# Binder design against a Maricaulis adhesin head domain

The target is a putative auto-transporter adhesin head GIN domain-containing protein from Maricaulis.

Target sequence: MTRYILAALGGAAVLAGSGWAQDSRDIEVGAFDRVEARGGLRLEIVRGDNPGVRLEGNGSDFDDIEVAVQGDELRIRQDTGWFMRNRQLDVVVHVTMRDFESLDFSRGISARVTDIQAGHLDVDINTGAAARLSGTCETLVIGLSTGVSLNARDLVCEDVELEASTGADASVHATSRIEARASMGADIDVYGSPGQRDVSASMGGDISFRN

Starting binder, a 67-residue helical miniprotein: DVLKELAEIILKKVKTEEDLVAALQEFKEIVKRLRSNGKGDETFNIIFSLADFMDELVKRFLERQSQ

Computed backbone of the complex, before any changes:
């Protein structure tokens, strides 16, 4: 009875790379139901009962991000510094919010907003920003301009009012009513087969109804 | 500024509404391609500059139409 089982496996080296966690910083903020964000960063917003803000990513970039609440509005802004340069930060800003009244994204923001439940929601996206929205609402008012992309196909709302211009692309979902204006090369796709439609397109704008 | 000067140069070739729409469609496709393929500060600054340029071009075109 001299058999020894060698169970030593040198697999630990494989995990060294997986231990390189991104930096994280929680930011204490007051109450808000409006979000304004601008700059070269990613934004992840979800509905929840514990509102808050958390930065995740390259910690040396965190100091280039200003996060504050003014009135009822959470403001997330990239500090462009003395040279007024825009750069893409290696940061995701995670936001949990309870109520949704207004979202305003500009200047390169890349946003994903999930589990929306709203009565009335205003959305403004401009200047190269992009957003993906999902959830439900009763009324949705959208303004889009200047090379932006909005995917709100999975945001199911009863009434939608949408104006898109200057090369904006939008997908929206309206179950009852759509009022849409597309101009200056903007494209709008409307889902949900709304029974009430008030649409117009000019200057190369296009509005299409999808199933 | 430089965006205004560039817009005036391009507007010498953009005469009609059809010309403007064609230019905006090309810029839109460039922004889409950069957004899906590009990374880093240079790519981000190009997207931002293109968006600003699209705004200036449209503004200048409309001003010319009203004169």
């Amino acid at each position: 009875m001299t058999r020894y089982i060698l169970a030593a496996l040198g697999g630990a080296a494989v995990l060294a790379g997986s231990g390189w966690a991104q930096d994280s910083r929680d930011i204490e903020v007051g109450a808000f139901d409006r979000v304004e964000a601008r700059g070269g960063l990613r934004l992840e917003i979800v509905r929840g009962d514990n509102p808050g803000v958390r930065l995740e990513g390259n910690g040396s970039d965190f100091d280039d991000i200003e996060v504050a609440v003014q009135g009822d509005e959470l403001r997330i802004r990239q500090d462009t510094g003395w040279f007024m340069r825009n750069r893409q930060l290696d940061v995701v800003v995670h936001v949990t919010m309870r109520d949704f009244e207004s979202l305003d994204f500009s200047r390169g923001i890349s946003a994903r907003v999930t589990d929306i439940q709203a009565g009335h929601l205003d959305v403004d996206i401009n200047t190269g920003a992009a957003a993906r929205l999902s959830g439900t609402c009763e009324t949705l008012v959208i303004g889009l301009s200047t090379g932006v992309s909005l995917n709100a196909r999975d945001l199911v709302c009863e009434d939608v009012e949408l104006e898109a211009s200057t090369g904006a692309d939008a997908s929206v979902h309206a179950t009852s009513r759509i009022e849409a204006r597309a101009s200056m090369g903007a494209d709008i796709d409307v889902y949900g087969s709304p029974g009430q439609r008030d649409v117009s397109a000019s200057m190369g704008g296009d509005i299409s109804f999808r199933n | 500024d430089v965006l205004k000067e560039l817009a005036e140069i391009i507007l010498k070739k953009v005469k009609t509404e059809e010309d403007l729409v064609a230019a905006l469609q090309e810029f839109k496709e460039i922004v889409k391609r950069l957004r899906s393929n590009g990374k880093g500060d240079e790519t981000f600054n190009i997207i931002f500059s293109l968006a600003d340029f699209m705004d200036e071009l449209v503004k200048r075109f409309l001003e010319r139409q009203s004169q």

The site consists mostly of target loops, many containing glycine. It takes in Gly40, Asn86 to Gln88, Arg107 to Ile109, Thr127 to Ala129, Thr146 and Gly147, Thr166 to Ala168, Met184 and Gly185, and Met203 and Gly204. Strands contribute Ser110, Ala130, Asp169 and Asp187.

Every structure here is predicted, and every effect reflects a computed assessment of the interface rather than a measurement.

Round 1. Lys28Met/Asn45Val/Phe61Met leaves the modelled interaction about as it is in the starting design. The mutations remove a charge from binder helix 2, and an amide and an aromatic ring from helix 3. Neither design can be placed reliably on the target, so there are no contacts to compare. The starting design remains the running best.

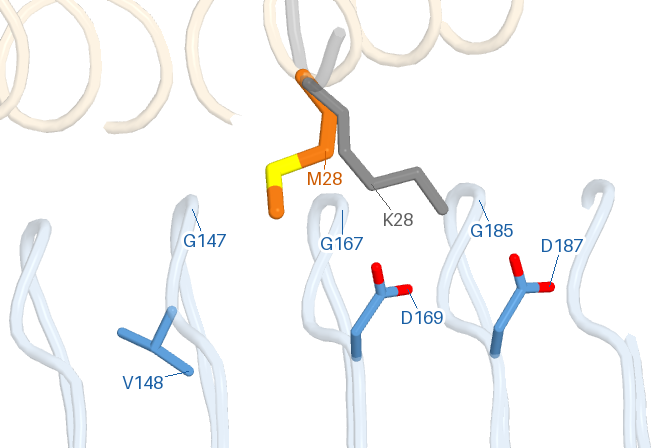
Lys28Met with target Gly167, Asp169, Gly185 and Asp187; close-ups show the old side chain in gray, the new one in orange and target residues in blue. The close-ups each come from a single predicted structure, whose polar contacts are dashed; the text follows the consensus of the predictions, so the two can differ.

Round 2. Leu62Val makes no appreciable difference to predicted stability and is not kept. The smaller valine, late in helix 3, has no consistent contact with the target, and the starting design's placement is too uncertain to say what the leucine does.

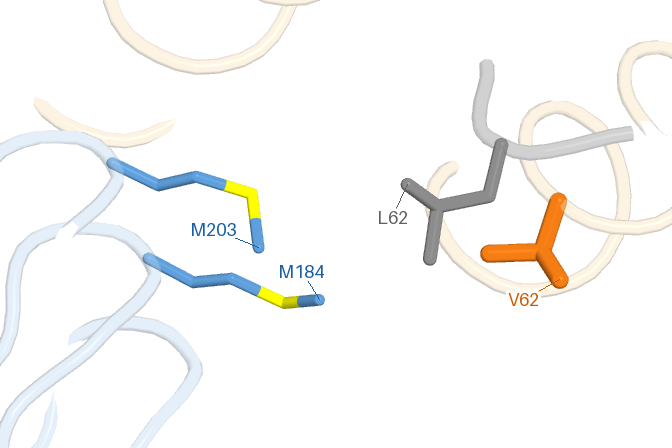
Leu62Val with target Met184 and Met203.

Round 3. Phe44Leu is predicted to stabilize the complex. The binder previously had no dependable placement, and now Leu44 on helix 3 rests against target Asn86 and Arg87. Leucine stays hydrophobic while shedding the broad, rigid ring, and may therefore fit this loop more easily. This variant becomes the running best.

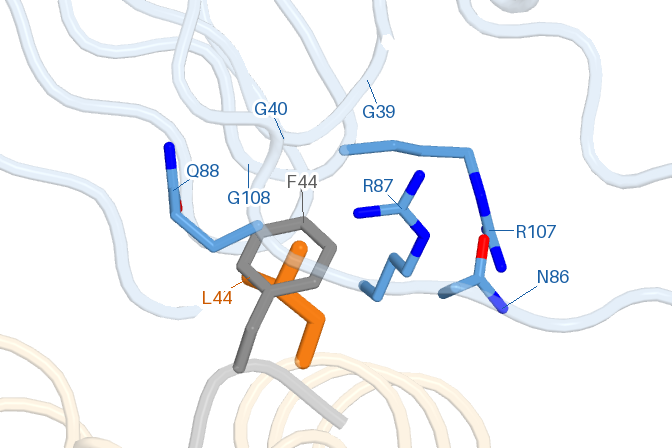
Phe44Leu with target Gly40, Asn86, Arg87 and Gln88.

Round 4. With Val21Pro/Leu24Phe/Gln25His, the modelled interaction gets weaker. On helix 2, Pro21 retains valine's contacts with target Met203 and Gly204, while Phe24 keeps target Met184 but exchanges Thr166 for Gly185. His25 meets target Gly185 and hydrogen-bonds to the Gly204 backbone, where glutamine only grazed both. Elsewhere, binder Glu17, Arg35 and Asp55 lose contacts with target Met203, Gly147 and Thr146, respectively. Proline may distort the helix, but its effect is not isolated. The set is dropped.

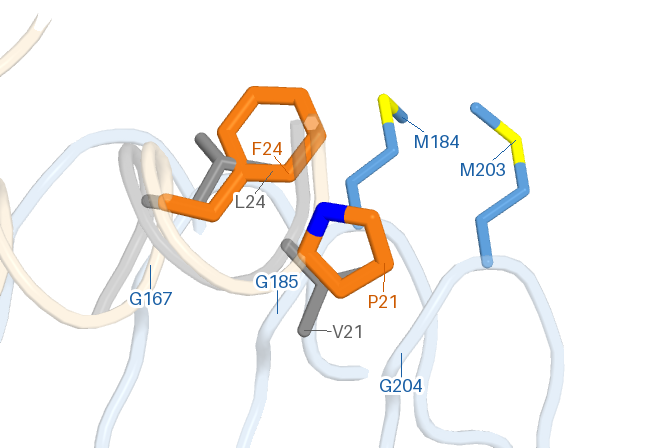
Leu24Phe and Val21Pro with target Met184, Gly185, Met203 and Gly204, the old binder superimposed on the new pose.

Round 5. Leu44Asn is predicted to destabilize the complex. Asparagine gives up leucine's packing against target Asn86 and Arg87 and only skims Gln88, Gly108, Ser110 and Gly128. Binder Ala51 gains contact with target Thr127, but binder Lys28 loses its salt bridge to Asp169 and binder Phe48 leaves Gly108. Since the exchanged side chains are broadly similar in shape, the likely cost is lost hydrophobic character. Leu44 stays.

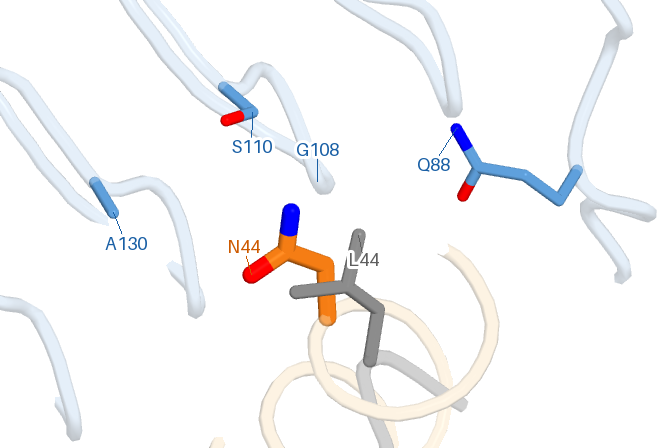
Leu44Asn with target Gln88, Gly108, Ser110 and Ala130, the old binder superimposed on the new pose.

Round 6. Phe48Leu/Ala51Thr strengthens the modelled interaction. On helix 3, Leu48 keeps phenylalanine's contacts with target Asn86 and Arg107, though not Gly108. Thr51 sits against target Thr127 and Thr146, which alanine hardly reached. Binder Asn45 gains a backbone-to-backbone hydrogen bond with target Asn86, and binder Lys28 trades its bond to the Gly185 backbone for packing against Asp169. Less bulk at one position and more at the other may seat the helix better. Both mutations are carried forward and share the credit.

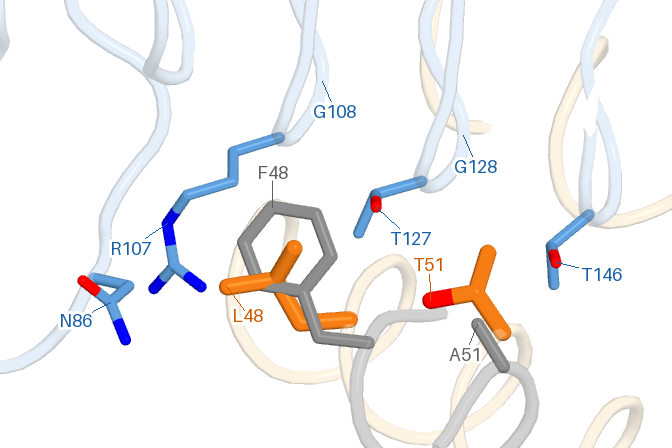
Phe48Leu/Ala51Thr with target Asn86, Arg107, Thr127 and Thr146.

Round 7. Val31Thr lowers the predicted stability of the complex and is discarded. Valine on helix 2 lies against target Gly128, whereas threonine merely brushes Gly147. The backbone bond between binder Asn45 and target Asn86 disappears, although binder Asp52 gains a salt bridge to Arg107. The mutation replaces a methyl with a hydroxyl, suggesting that these glycine loops are better covered by a nonpolar group.

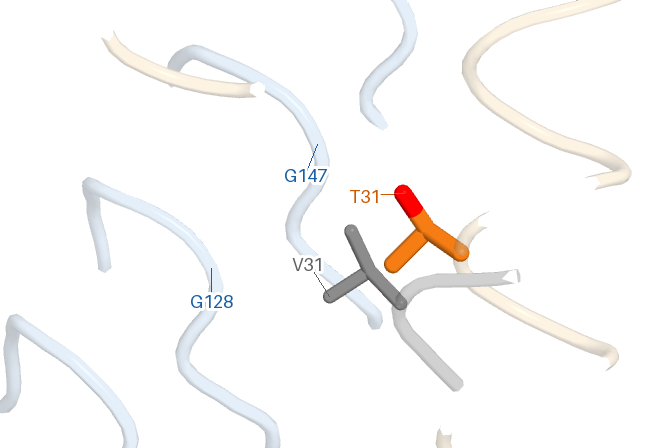
Val31Thr with target Gly128 and Gly147.

Round 8. Leu44Glu makes the modelled interaction much weaker. Leucine in the running best spans target Gly39, Gly40, Asn86 and Arg87, but glutamate contacts only Gln88, and binder Asn45 loses its backbone bond to target Asn86. No salt bridge with Arg87 appears. The carboxylate probably pays a price for shedding water while failing to replace the packing, and Leu44 is retained.

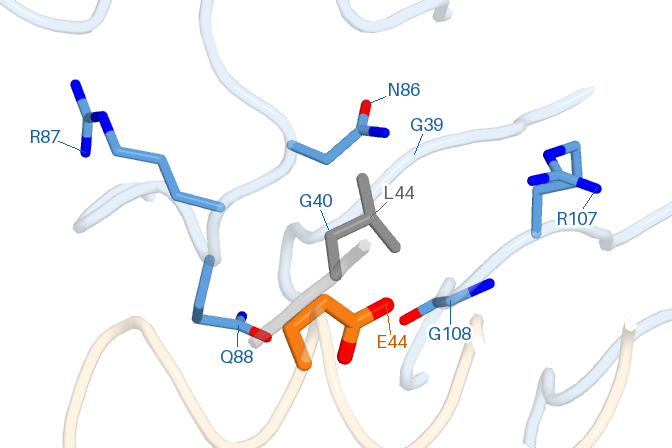
Leu44Glu with target Gly39, Gly40, Asn86, Arg87 and Gln88.

Round 9. Leu24Pro/Lys32Arg is predicted to destabilize the complex severely. Proline still touches target Met184, as leucine did, while Arg32 loses lysine's faint contact with target Ser149 and Asp169. Binder Arg35 and Leu44 part from target Ala130 and Gly40, respectively, despite new packing elsewhere. Proline lacks the backbone hydrogen-bond donor a helix needs, so distortion of helix 2 is plausible, though Arg32 may contribute. Neither is kept.

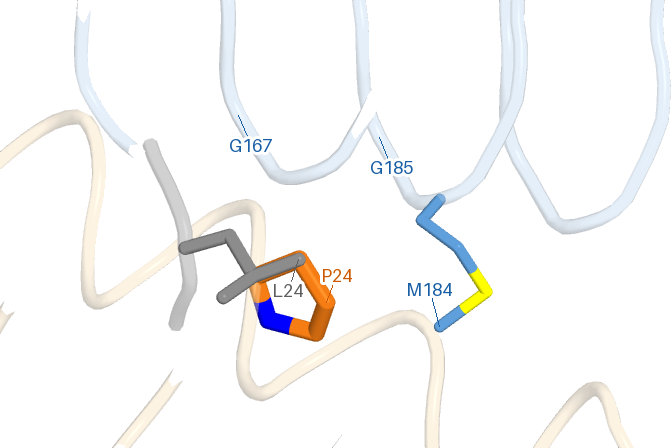
Leu24Pro with target Gly167, Met184 and Gly185.

Round 10. After Gly38Asp/Leu48Glu, the modelled interaction is far weaker, and the pair is set aside. Binder loop position 38 has no lasting target contact in either form. Glu48 hydrogen-bonds to target Asn86 but loses leucine's packing there and on Arg107, while binder Asn45 loses its packing and backbone bond with Asn86. A polar bond seems a poor substitute for that packing, although replacing the flexible glycine could also strain the loop.

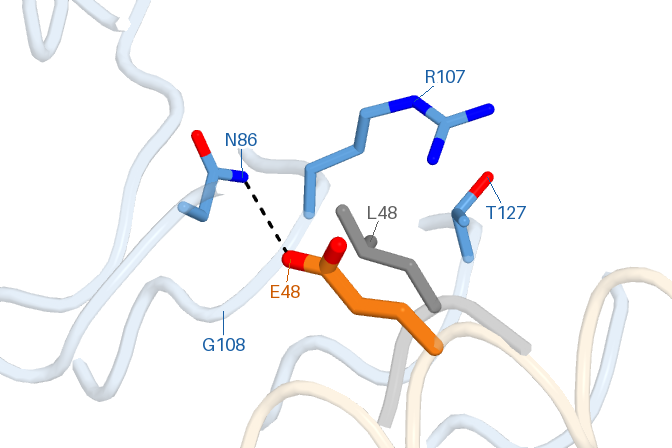
Leu48Glu with target Asn86, Arg107, Gly108 and Thr127.

Round 11. Ile9Glu/Gly40Ser/Met54Ala yields a stronger modelled interaction and becomes the running best. Binder position 9, on helix 1, stays off the interface, and loop position 40 still just grazes target Gln88. On helix 3, Met54 lay against target Gly147 and Thr166, while alanine only lightly meets Thr146 and Thr166. The binder shifts, bringing its Phe27 onto target Thr146 and Gly147 and its Val21 onto Met203. Removing methionine's bulk may allow this, but the mutations are not tested separately.

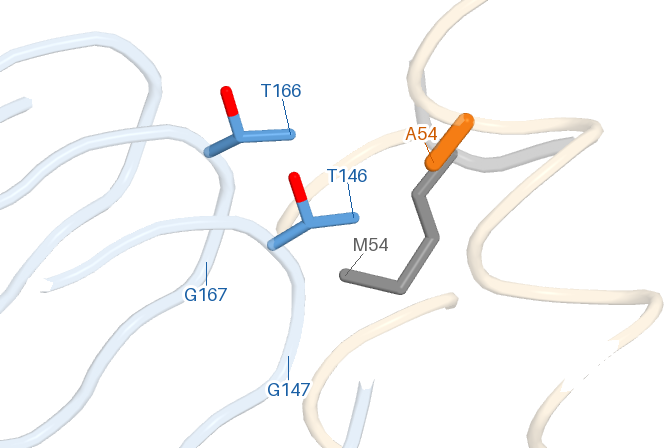
Met54Ala with target Thr146, Gly147, Thr166 and Gly167.

Round 12. Val31Glu/Leu48Asp brings a large predicted destabilization and is rejected. Binder Val31 lightly touched target Gly147, and Leu48 rested on target Asn86 and Arg107. With acids at both positions, the binder has no reliable placement. Burying charges where nonpolar groups sat is a likely cause, though no new contacts can confirm it.

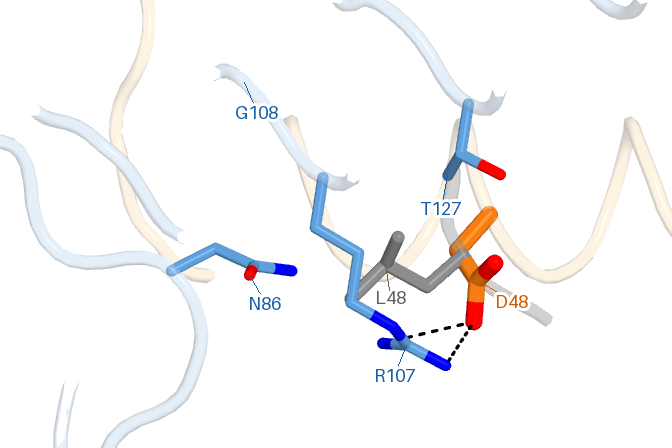
Leu48Asp with target Asn86, Arg107, Gly108 and Thr127.

Round 13. Phe27His/Leu44Lys/Asn45Leu greatly weakens the modelled interaction. The mutations replace the ring covering target Thr146 and Gly147, the leucine against target Gly40 and Asn86 to Gln88, and the asparagine that hydrogen-bonds to Asn86. The variant cannot be positioned with confidence. Lysine may sit poorly near target Arg87, but any of these changes could be costly. The running best stands.

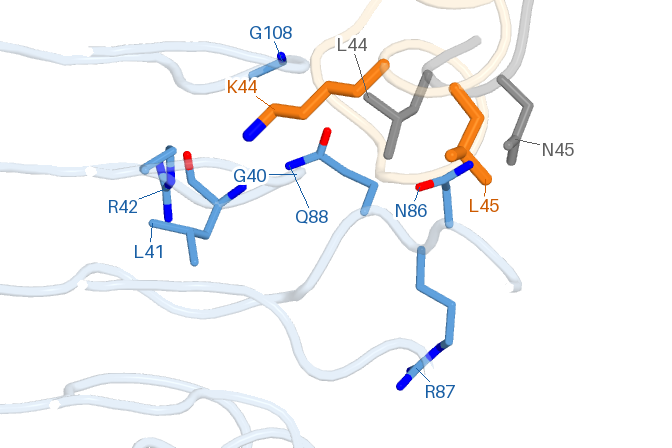
Leu44Lys and Asn45Leu with target Gly40, Asn86, Arg87 and Gln88, the variant superimposed on the earlier design's pose.

Round 14. With Leu48Gln/Leu62Lys, predicted stability falls sharply. Gln48 keeps target Arg107 and hydrogen-bonds to the Thr127 backbone, but loses leucine's contact with Asn86. Lys62 leans on target Met184, where leucine only skimmed Met203, and binder Arg35 comes off target Ala130. The result fits a nonpolar preference at position 48, although the added lysine clouds that inference. Both mutations are dropped.

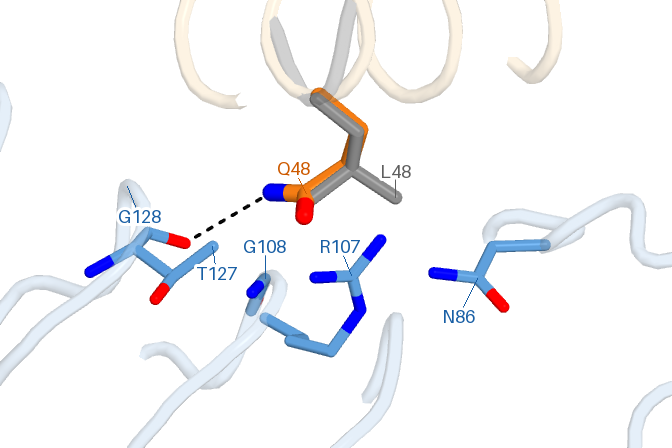
Leu48Gln with target Asn86, Arg107 and Thr127.

Round 15. Glu17Leu/Lys39Met/Phe61Met leaves predicted stability essentially unchanged and is not adopted. Binder positions 17 and 39 keep their respective contacts with target Met203 and Gln88, and position 61 loses a marginal one with Met203. Binder Gln25 and Arg35 gain hydrogen bonds to target Gly185 and Ser110, while the Lys28 salt bridge to target Asp169 and the Arg35 bond to target Gly147 disappear. These changes may offset one another.

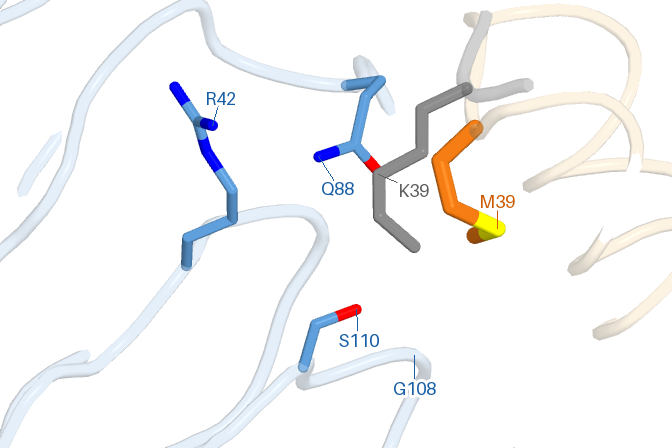
Lys39Met with target Arg42, Gln88, Gly108 and Ser110.

Round 16. Ser40Thr has little effect on the modelled interaction. Either residue in this binder loop makes only glancing contact with target Gln88, so the extra methyl appears to find nothing useful to cover. Ser40 stays.

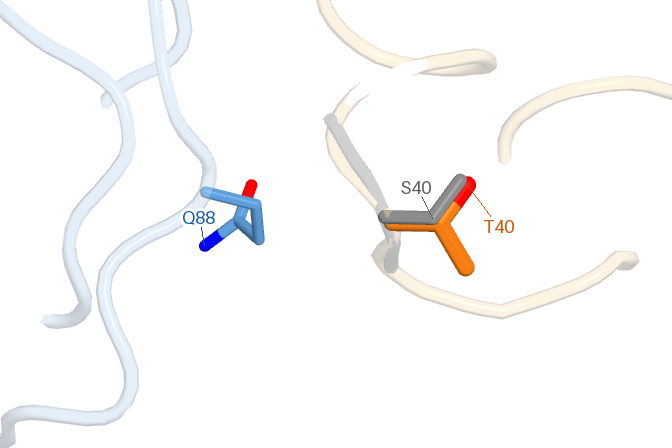
Ser40Thr with target Gln88.

Round 17. Phe27Leu is predicted to make the complex less stable. The helix 2 phenylalanine covers target Thr146 and Gly147, but leucine makes no persistent contact, and binder Arg35 loses its packing on target Ala130. Hydrophobicity alone seems insufficient here, where the ring's reach and flat face probably matter. Phe27 is retained.

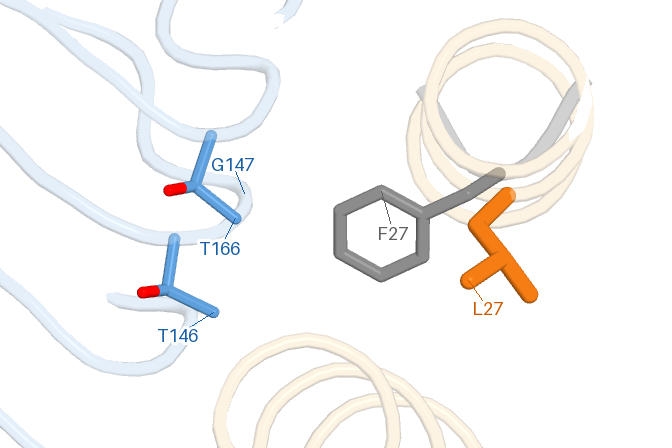
Phe27Leu with target Thr146, Gly147 and Thr166.

Round 18. Lys39Leu is predicted to stabilize the complex and is kept. Both side chains reach from the binder loop to target Gln88, so that contact alone does not explain the gain. Binder Arg35 exchanges its hydrogen bond to the target Gly147 backbone for bonds to the Ile109 backbone and Ser110. A branched, uncharged neighbour may help the arginine settle; methionine, tried only alongside other mutations, brought no net gain.

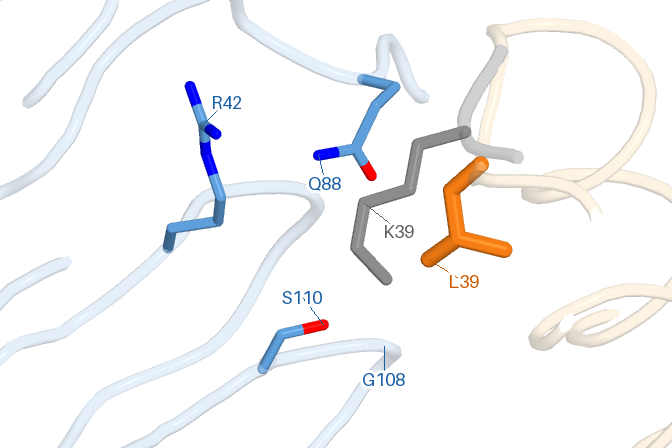
Lys39Leu with target Arg42, Gln88, Gly108 and Ser110.

The best design overall comes from round 18 and carries Ile9Glu/Lys39Leu/Gly40Ser/Phe44Leu/Phe48Leu/Ala51Thr/Met54Ala. Its modelled interaction is far stronger than the starting design's, and its interface is predicted with confidence.

Final binder sequence: DVLKELAEEILKKVKTEEDLVAALQEFKEIVKRLRSNGLSDETLNIILSLTDFADELVKRFLERQSQ

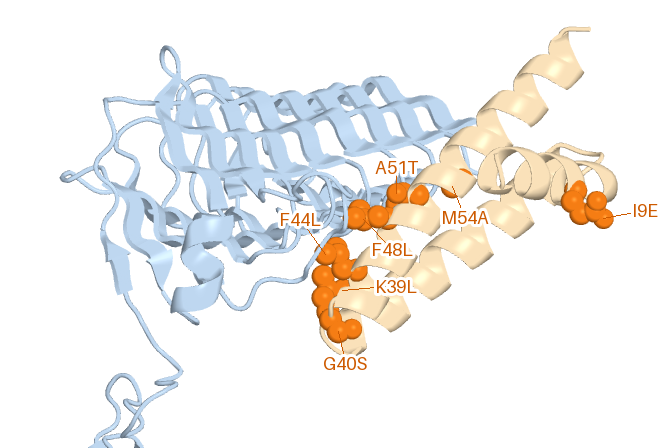
The final complex, with the target in pale blue, the binder in pale orange and side chains that differ from the start as orange spheres.

The predictions favor a binder that lays helices 2 and 3 across the target's loops. The clearest preference is for leucine at binder position 44, against target Gly40 and Asn86 to Gln88, where it outperforms phenylalanine, asparagine and glutamate. Single mutations also support an aromatic ring at binder position 27 over target Thr146 and Gly147, nonpolar valine at 31, and leucine at 39 beside target Gln88. Support for binder Leu48 against target Asn86 and Arg107, Thr51 against target Thr127 and Thr146, and a small residue at 54 comes only from combined mutations.

The final model adds polar contacts whose contributions are not isolated. Binder Lys28 forms salt bridges with target Asp169 and Asp187, and binder Lys32 with Asp169. Binder Arg35 hydrogen-bonds to target Ser110 and the backbones of Gly108, Ile109 and Gly128, while binder Asp41, Asn45 and Asp55 bond to target Gln88, Asn86 and Thr146, respectively. Binder Glu17 and Val21 cover target Met203, and binder Leu24 and Val58 cover Met184.

The predictions argue against polar or charged side chains at binder positions 31 and 44 and against shrinking Phe27 to leucine. With less certainty, they also disfavor polar residues at 48 and proline within helix 2. Several variants gain hydrogen bonds yet are predicted to bind more weakly, so the favored designs keep close nonpolar packing and place polar contacts around it.